Student: This antibody Fv covers a mostly helical surface of a Streptomyces acyl carrier protein, where leucines lie among arginines and acidic residues.

The target is: MPTDTEPAMPTDSGVPTDAEPVDSRSMAVDCGSMAVDVARIVADLLDVDQAGLTPATLLADIEGWDSVNQLRLLLHLERDLSAPLDYDRFLSAASLADLVLLARHTAAGTA

The starting Fv is: VH: EVKLVESGGDLVKPGGSLKLSCAASGFTFLSYLISWVRQTPDKRLEWVATIIAKNDKTYYPDSVKGRFTISRDNAKNTLYLQIDSLKSEDTAIYFCAREGGPVGMGYWGQGTSVTVSS VL: DIVMTQSPATLSVTPGDRVSLSCRASQTVGRRVHWYQQKSHESPRLLIKFAKTLESGIPSRFSGSGSGSDFTLSINSVEPEDVGVYYCQNEKGIYSTFGGGTKLEIK

Predicted complex (target, then binder):
Amino acid sequence: MPTDTEPAMPTDSGVPTDAEPVDSRSMAVDCGSMAVDVARIVADLLDVDQAGLTPATLLADIEGWDSVNQLRLLLHLERDLSAPLDYDRFLSAASLADLVLLARHTAAGTA
Amino acid sequence: EVKLVESGGDLVKPGGSLKLSCAASGFTFLSYLISWVRQTPDKRLEWVATIIAKNDKTYYPDSVKGRFTISRDNAKNTLYLQIDSLKSEDTAIYFCAREGGPVGMGYWGQGTSVTVSS
Amino acid sequence: DIVMTQSPATLSVTPGDRVSLSCRASQTVGRRVHWYQQKSHESPRLLIKFAKTLESGIPSRFSGSGSGSDFTLSINSVEPEDVGVYYCQNEKGIYSTFGGGTKLEIK
Repeated sequence: MPTDTEPAMPTDSGVPTDAEPVDSRSMAVDCGSMAVDVARIVADLLDVDQAGLTPATLLADIEGWDSVNQLRLLLHLERDLSAPLDYDRFLSAASLADLVLLARHTAAGTA
Repeated sequence: EVKLVESGGDLVKPGGSLKLSCAASGFTFLSYLISWVRQTPDKRLEWVATIIAKNDKTYYPDSVKGRFTISRDNAKNTLYLQIDSLKSEDTAIYFCAREGGPVGMGYWGQGTSVTVSS
Repeated sequence: DIVMTQSPATLSVTPGDRVSLSCRASQTVGRRVHWYQQKSHESPRLLIKFAKTLESGIPSRFSGSGSGSDFTLSINSVEPEDVGVYYCQNEKGIYSTFGGGTKLEIK
């Protein structure tokens, strides 16, 4: 029986889609007709193995992370989402989970 | 299809100025890094400028900083390279190149030739 | 600045040969090395990114290897159409440095 693959229930009183937890199975973000795989984009940009990336992975711990690659990541995400990301939230993102939550929020706003 | 077309190369005197153009099509111009790379007569390649349209930041190697200015006209999907205080060492074929996504220079124009001759 | 040194400067081969082109960085650069091919009268074409990853549309006879400071581009069976100059490039953030090139020619 898989016990560690079930999504956690939200702890808030509401049920917004952007409040759902991020786990290793759900780092892809639906944006209409296509899925945006945040972990794959980060892995491709920074030349790391996607299998080693988890929601808890800190961007700053990934080899090659710097302010230029941070901006290249922003551009890549916006291209795949076909929508601008909130710049202050993007700059504040520390983990892959933070990026996924931001991308979900952006995709939900364009639906 | 992605297409980049350079123009504006010419024969110029040392100390002069020249403005090169790169007309872009087949992609969302503002969503990519676009660079100028030159090829000198000895066939060496040298990166000389990049612009990030998102934050309007420009980047140059020390060898050309202060003399080269990269810019863009978004309405025309056109990138420019202004070259001031031209030197004989600036003689080269100038290419514009777009990032391949996520890295590397995946798309290149045909180049435009600049000759600086006294 | 990082210096990228390519050797040999010229490599003369017979079709069908396996060849290796060397690129050495003056400092460790991880796997942030890309390879380009420039045929006569053409612009450069990206062959390999991140030392090993073949760009879409590039024939499988090309491969790349290396990490740190020593990198190799290999062609496992050279064809006449492979004549040209091959460049390695280090890309650190936005800043880019190219090697001096290796000219591949057919005997």

How are its variants compared?

Tutor: Each is made from the best design so far, the incumbent, and judged against it. All structures and outcomes come from computation, with nothing measured experimentally. HC and LC mark the antibody's heavy and light chains, unprefixed residues belong to the target, and numbering runs sequentially along each chain.

Student: HC Leu33, in CDR-H1, rests against the target's Arg72. What does HC Leu33Ala do?

Tutor: Predicted affinity decreases. The variant has no reliable pose, but alanine is probably too short to reach the arginine.

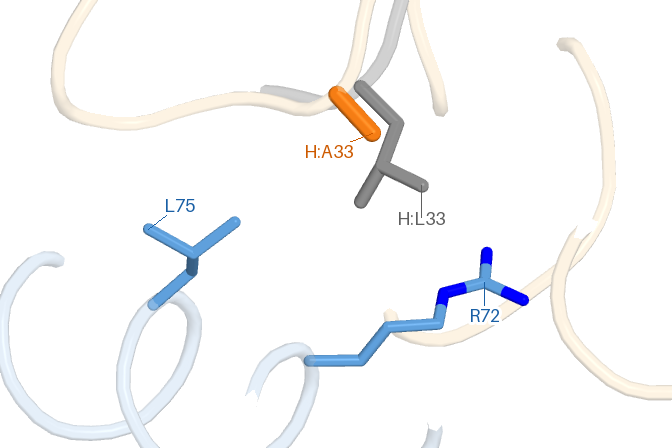
HC Leu33Ala is shown by Arg72 and Leu75, with the old side chain gray, the new one orange and target residues blue. The close-ups each come from a single predicted structure, whose polar contacts are dashed; the text follows the consensus of the predictions, so the two can differ.

Student: In CDR-L2, LC Phe50 lies against Asp47. How does LC Phe50Leu fare?

Tutor: It scores below the starting design, and its placement is uncertain. A flat ring may cover this target loop better than a branched side chain does.

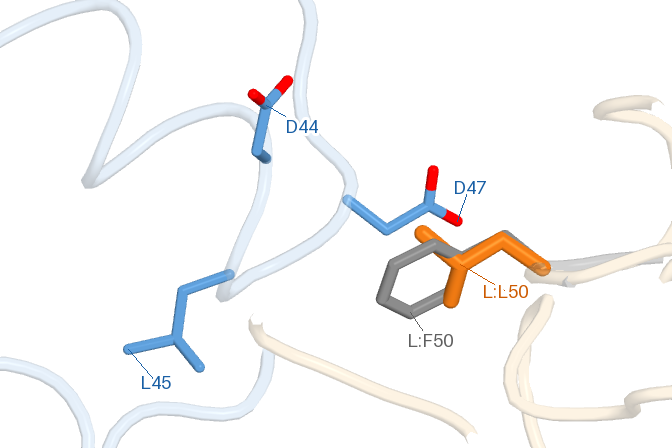
LC Phe50Leu is overlaid on the earlier pose, beside Asp44, Leu45 and Asp47.

Student: HC Tyr32 in CDR-H1 leans on Arg79. What about HC Tyr32Lys?

Tutor: Predicted affinity is far lower, with no dependable model of the complex. Lysine removes an aromatic surface and brings a positive charge toward the arginine, and either could be costly.

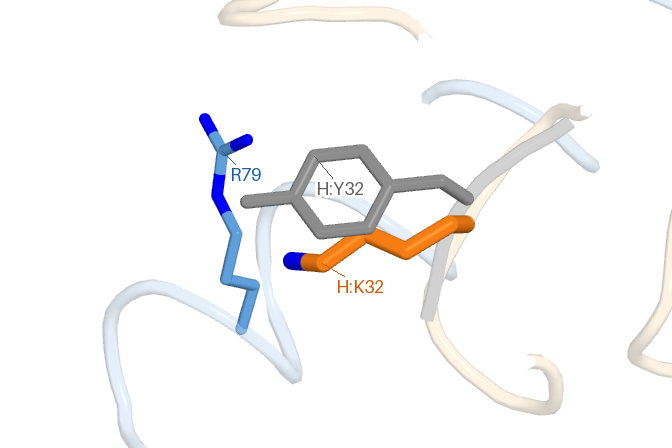
HC Tyr32Lys is shown with Arg79.

Student: Consider HC Tyr32Trp/LC Glu91Lys. The tyrosine contacts Arg79, and the CDR-L3 glutamate forms a salt bridge with Arg72.

Tutor: The pair is expected to reduce affinity greatly, and its contacts cannot be assigned with confidence. Charge reversal beside Arg72 is a plausible cause, but the bulkier tryptophan could also contribute.

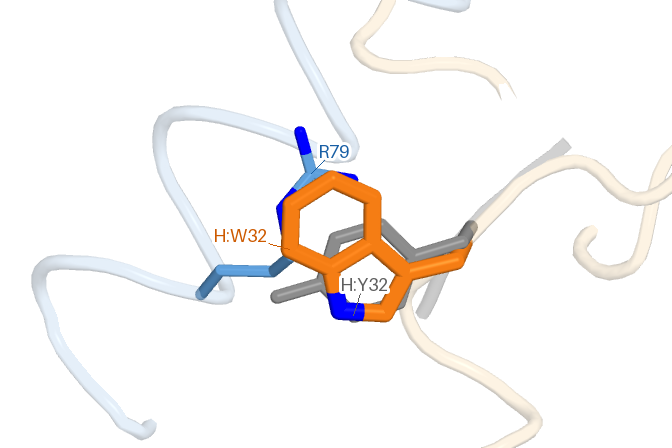
HC Tyr32Trp is superimposed on the earlier pose, next to Arg79.

Student: And HC Leu33Glu/Lys57Ile? The leucine touches Arg72, while the CDR-H2 lysine has no consistent partner.

Tutor: Predicted affinity increases, making this variant the incumbent. HC Glu33 forms a salt bridge with Arg72, and HC Ile57 grazes Leu71. Meanwhile, HC Glu99 loses its own bridge to Arg72, and LC Arg31 no longer packs against Asp47. Both new side chains seem to suit their neighbors, acid by arginine and hydrocarbon by leucine, so neither can take sole credit.

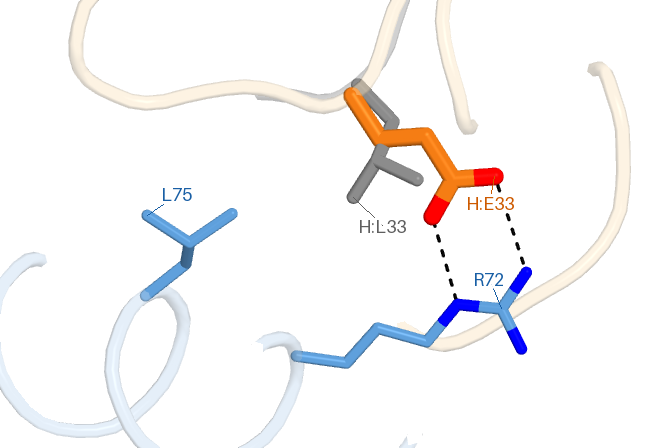
HC Leu33Glu is shown with Arg72 and Leu75.

Student: LC Arg31, in CDR-L1, now has a salt bridge to Asp47 and a hydrogen bond to its backbone. What follows from LC Arg31Asp?

Tutor: The variant scores far below the incumbent. No trustworthy pose emerges, but the mutation likely turns attraction into repulsion between two carboxylates.

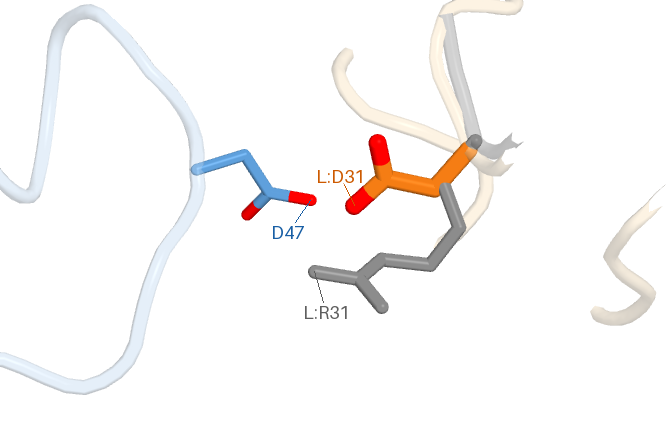
LC Arg31Asp is overlaid on the earlier pose, near Asp47.

Student: HC Tyr32His/Glu33Asp changes the ring against Arg79 and the acid paired with Arg72. What happens?

Tutor: Predicted affinity decreases sharply, and the binding geometry is unresolved. Aspartate keeps the charge but has less reach, while histidine offers a smaller, more polar ring. Either or both might be responsible.

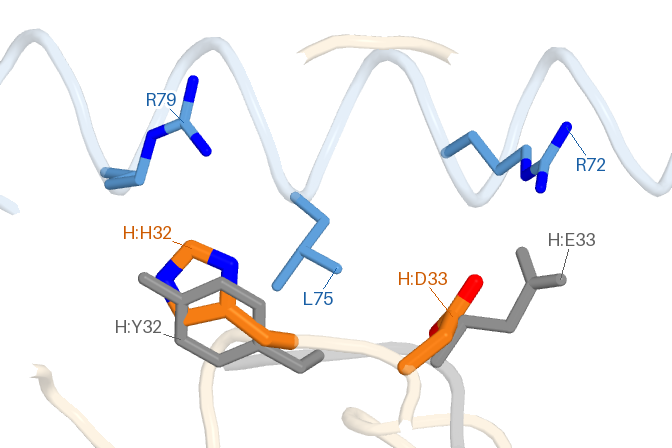
HC Tyr32His/Glu33Asp is shown with Arg72, Leu75 and Arg79.

Student: HC Pro102 in CDR-H3 sits against Asp44 and Leu45. How does HC Pro102Leu compare?

Tutor: Predicted affinity is about the same, so proline stays. Leucine keeps the Asp44 contact and packs against His76 instead of Leu45, apparently an even exchange.

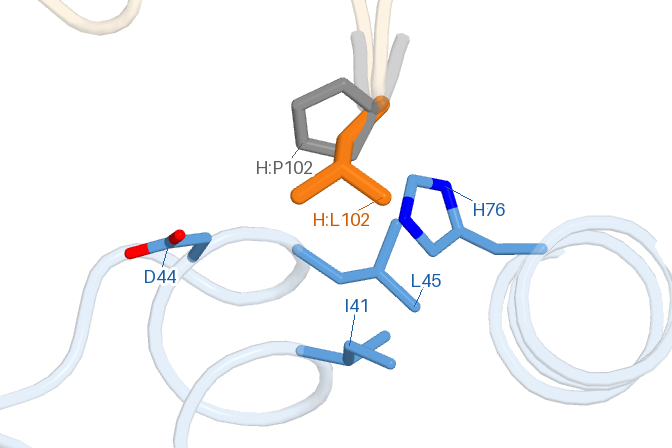
HC Pro102Leu is shown among Ile41, Asp44, Leu45 and His76.

Student: What of HC Tyr32Phe/LC Ile94Leu? The tyrosine meets Arg79, and the CDR-L3 isoleucine meets Val68.

Tutor: Predicted affinity is lower. Phenylalanine still lies against Arg79, and leucine touches both Val68 and Arg72, but HC Ser31 loses its packing with Arg79. The missing hydroxyl or the altered branching may disturb the fit, though their effects cannot be separated here.

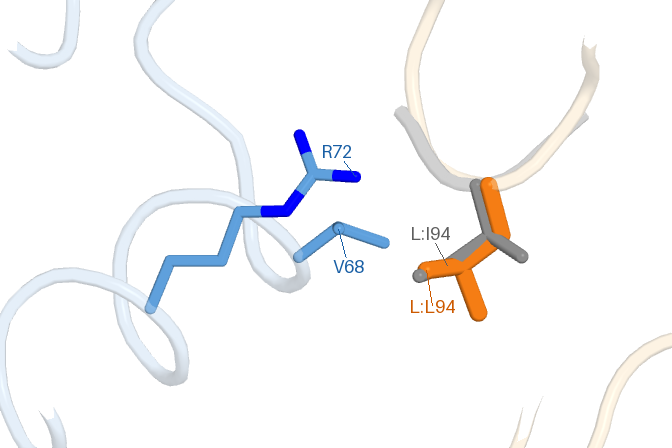
LC Ile94Leu is shown with Val68 and Arg72.

Student: HC Ser31 in CDR-H1 both rests on Arg79 and hydrogen-bonds to it through the serine's backbone. What does HC Ser31Ala give?

Tutor: It is expected to reduce affinity. Alanine only brushes Leu75 and Arg79, although HC Ile57 settles against Leu71. Serine's hydroxyl may help hold the loop where its backbone can engage Arg79.

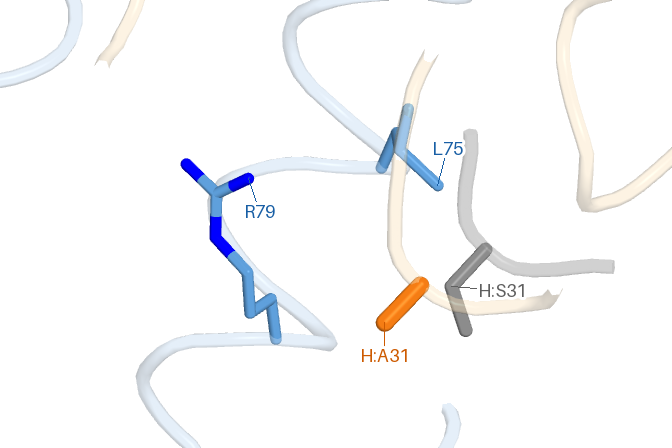
HC Ser31Ala is shown beside Leu75 and Arg79.

Student: And HC Ser31Pro, at that same contact with Arg79?

Tutor: That scores far below the incumbent and yields no convincing pose. Proline restricts backbone geometry as well as removing the hydroxyl, so it could distort this loop more than alanine does.

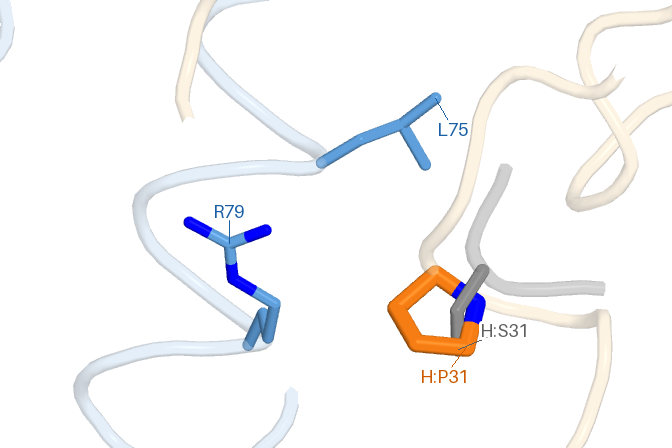
HC Ser31Pro is shown beside Leu75 and Arg79.

Student: In CDR-H2, HC Asn55 makes a hydrogen bond with Tyr87. What is the effect of HC Asn55Val?

Tutor: Predicted affinity is higher, and the mutation is carried forward. Valine nestles against Leu71 and Tyr87, and HC Ile52 gains contact with Leu75. HC Lys54 loses contact with Leu74, and LC Arg31 gives up its hydrogen bond to the Asp47 backbone. Covering this hydrophobic patch probably outweighs those losses and the missing bond to Tyr87.

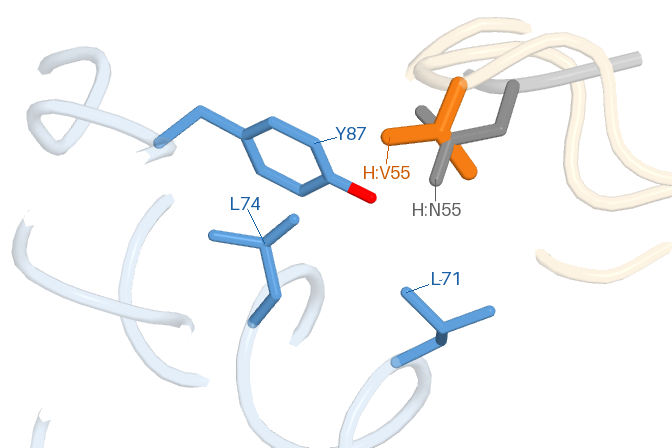
HC Asn55Val is shown with Leu71, Leu74 and Tyr87.

Student: HC Gly101 in CDR-H3 has no persistent contact with the target. What about HC Gly101Asp?

Tutor: It is expected to enhance affinity, and this variant becomes the incumbent. Aspartate has no steady partner either. Elsewhere, HC Glu99 gains a hydrogen bond to His76, while HC Pro102 loses contact with Leu45. A shift in the loop is possible, but the contacts do not clearly explain the gain.

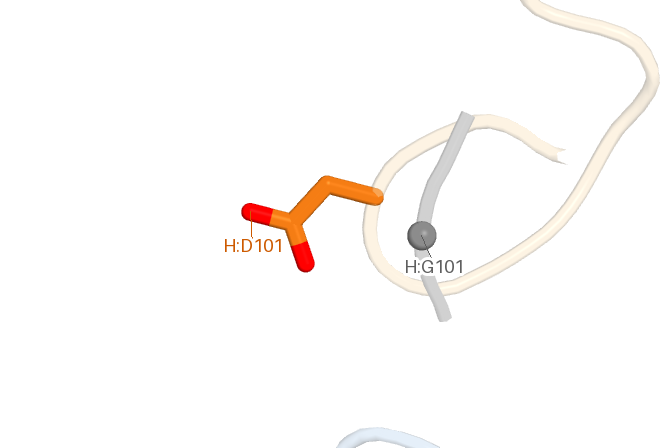
HC Gly101Asp is shown with no target residue near enough to draw.

Student: HC Glu33 pairs with Arg72 in a salt bridge. How does HC Glu33Phe do?

Tutor: It scores about level with the incumbent, so glutamate remains. The ring spreads across Val68, Leu71, Arg72 and Leu75, HC Glu99 regains its bridge to Arg72, and HC Pro102 meets Leu45 again. However, packing is lost between HC Ile52 and Leu75, HC Ile57 and Leu71, and HC Tyr59 and Val68. Phenylalanine seems largely to take over surface that CDR-H2 already covers.

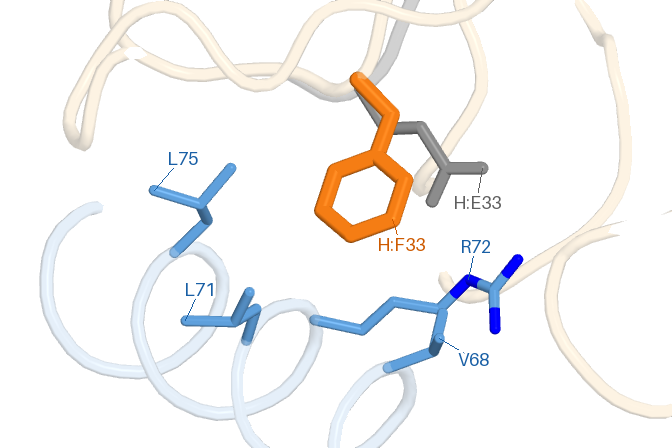
HC Glu33Phe is shown among Val68, Leu71, Arg72 and Leu75.

Student: LC Arg32 in CDR-L1 hydrogen-bonds to the Leu45 backbone and sits near Arg72, another positive charge. What does LC Arg32Gly do?

Tutor: Predicted affinity decreases greatly. Glycine makes a backbone hydrogen bond to Asp47, but the bond to Leu45 is gone. Losing that anchor, and perhaps loosening the loop, appears to cost more than any relief from repulsion provides.

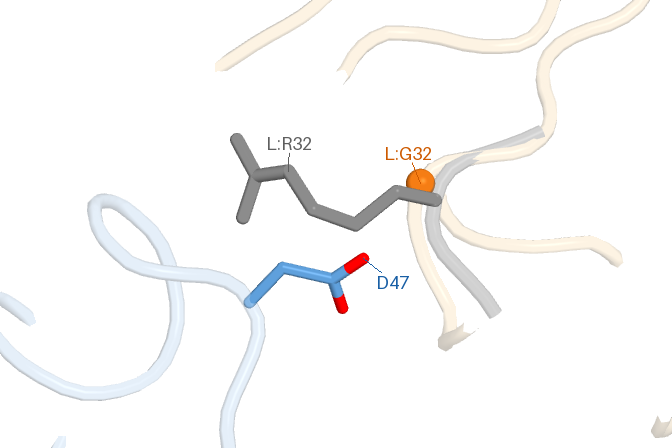
LC Arg32Gly is shown near Asp47, with the old binder overlaid on the new pose.

Student: LC Lys52 in CDR-L2 makes no lasting target contact. What about LC Lys52Arg?

Tutor: Predicted affinity is essentially unchanged, and lysine is retained. Arginine also finds no regular partner, although LC Phe50 picks up contact with Leu45. Keeping the same charge outside the contact surface presumably alters little.

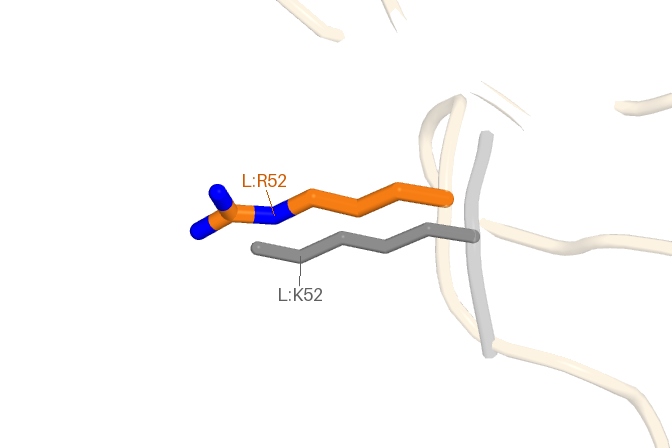
LC Lys52Arg is shown with no target residue near enough to draw.

Student: Which design is best overall?

Tutor: The one carrying HC Leu33Glu/Asn55Val/Lys57Ile/Gly101Asp, with the light chain unchanged. Its predicted affinity is far higher than the starting design's, and its interface is modelled with confidence.

Its sequences are: VH: EVKLVESGGDLVKPGGSLKLSCAASGFTFLSYEISWVRQTPDKRLEWVATIIAKVDITYYPDSVKGRFTISRDNAKNTLYLQIDSLKSEDTAIYFCAREGDPVGMGYWGQGTSVTVSS VL: DIVMTQSPATLSVTPGDRVSLSCRASQTVGRRVHWYQQKSHESPRLLIKFAKTLESGIPSRFSGSGSGSDFTLSINSVEPEDVGVYYCQNEKGIYSTFGGGTKLEIK

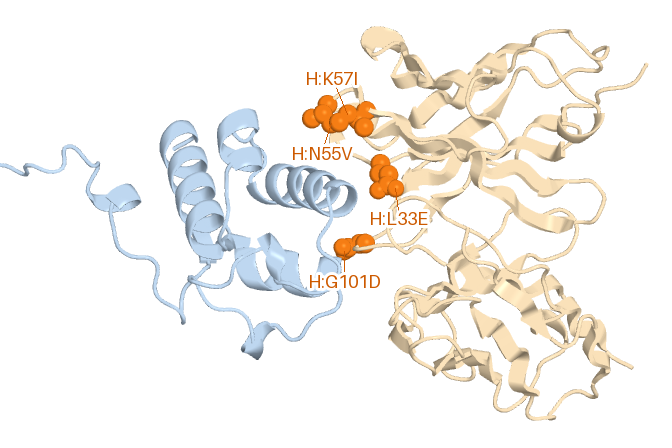
The whole final complex is shown with the target pale blue, the binder pale orange and side chains that differ from the start as orange spheres.

Student: What does this target want from a binder?

Tutor: The predictions favor complementary charges around a well-covered hydrophobic patch. Acidic HC Glu33 and LC Glu91 pair with Arg72, and HC Glu99 with Arg79, while basic HC Lys54 and LC Arg31 pair with Glu78 and Asp47, respectively. HC position 33 seems to need reach more than charge alone, since phenylalanine does about as well as glutamate.

For the patch formed by Val68, Leu71, Leu75 and Tyr87, they favor hydrophobic side chains, supplied by HC Ile52, HC Val55, HC Ile57, HC Tyr59 and LC Ile94, with the clearest evidence for HC Val55. They also prefer aspartate to glycine at HC position 101, for uncertain reasons, and tolerate proline or leucine at HC position 102.

Finally, they favor keeping HC Ser31 and HC Tyr32 against Arg79, LC Arg32 on the Leu45 backbone, and the LC Phe50 ring against Asp47. The changes to avoid are trimming those side chains, putting proline at HC position 31, and replacing a partner of Asp47 or Arg79 with a residue that shares that target residue's charge.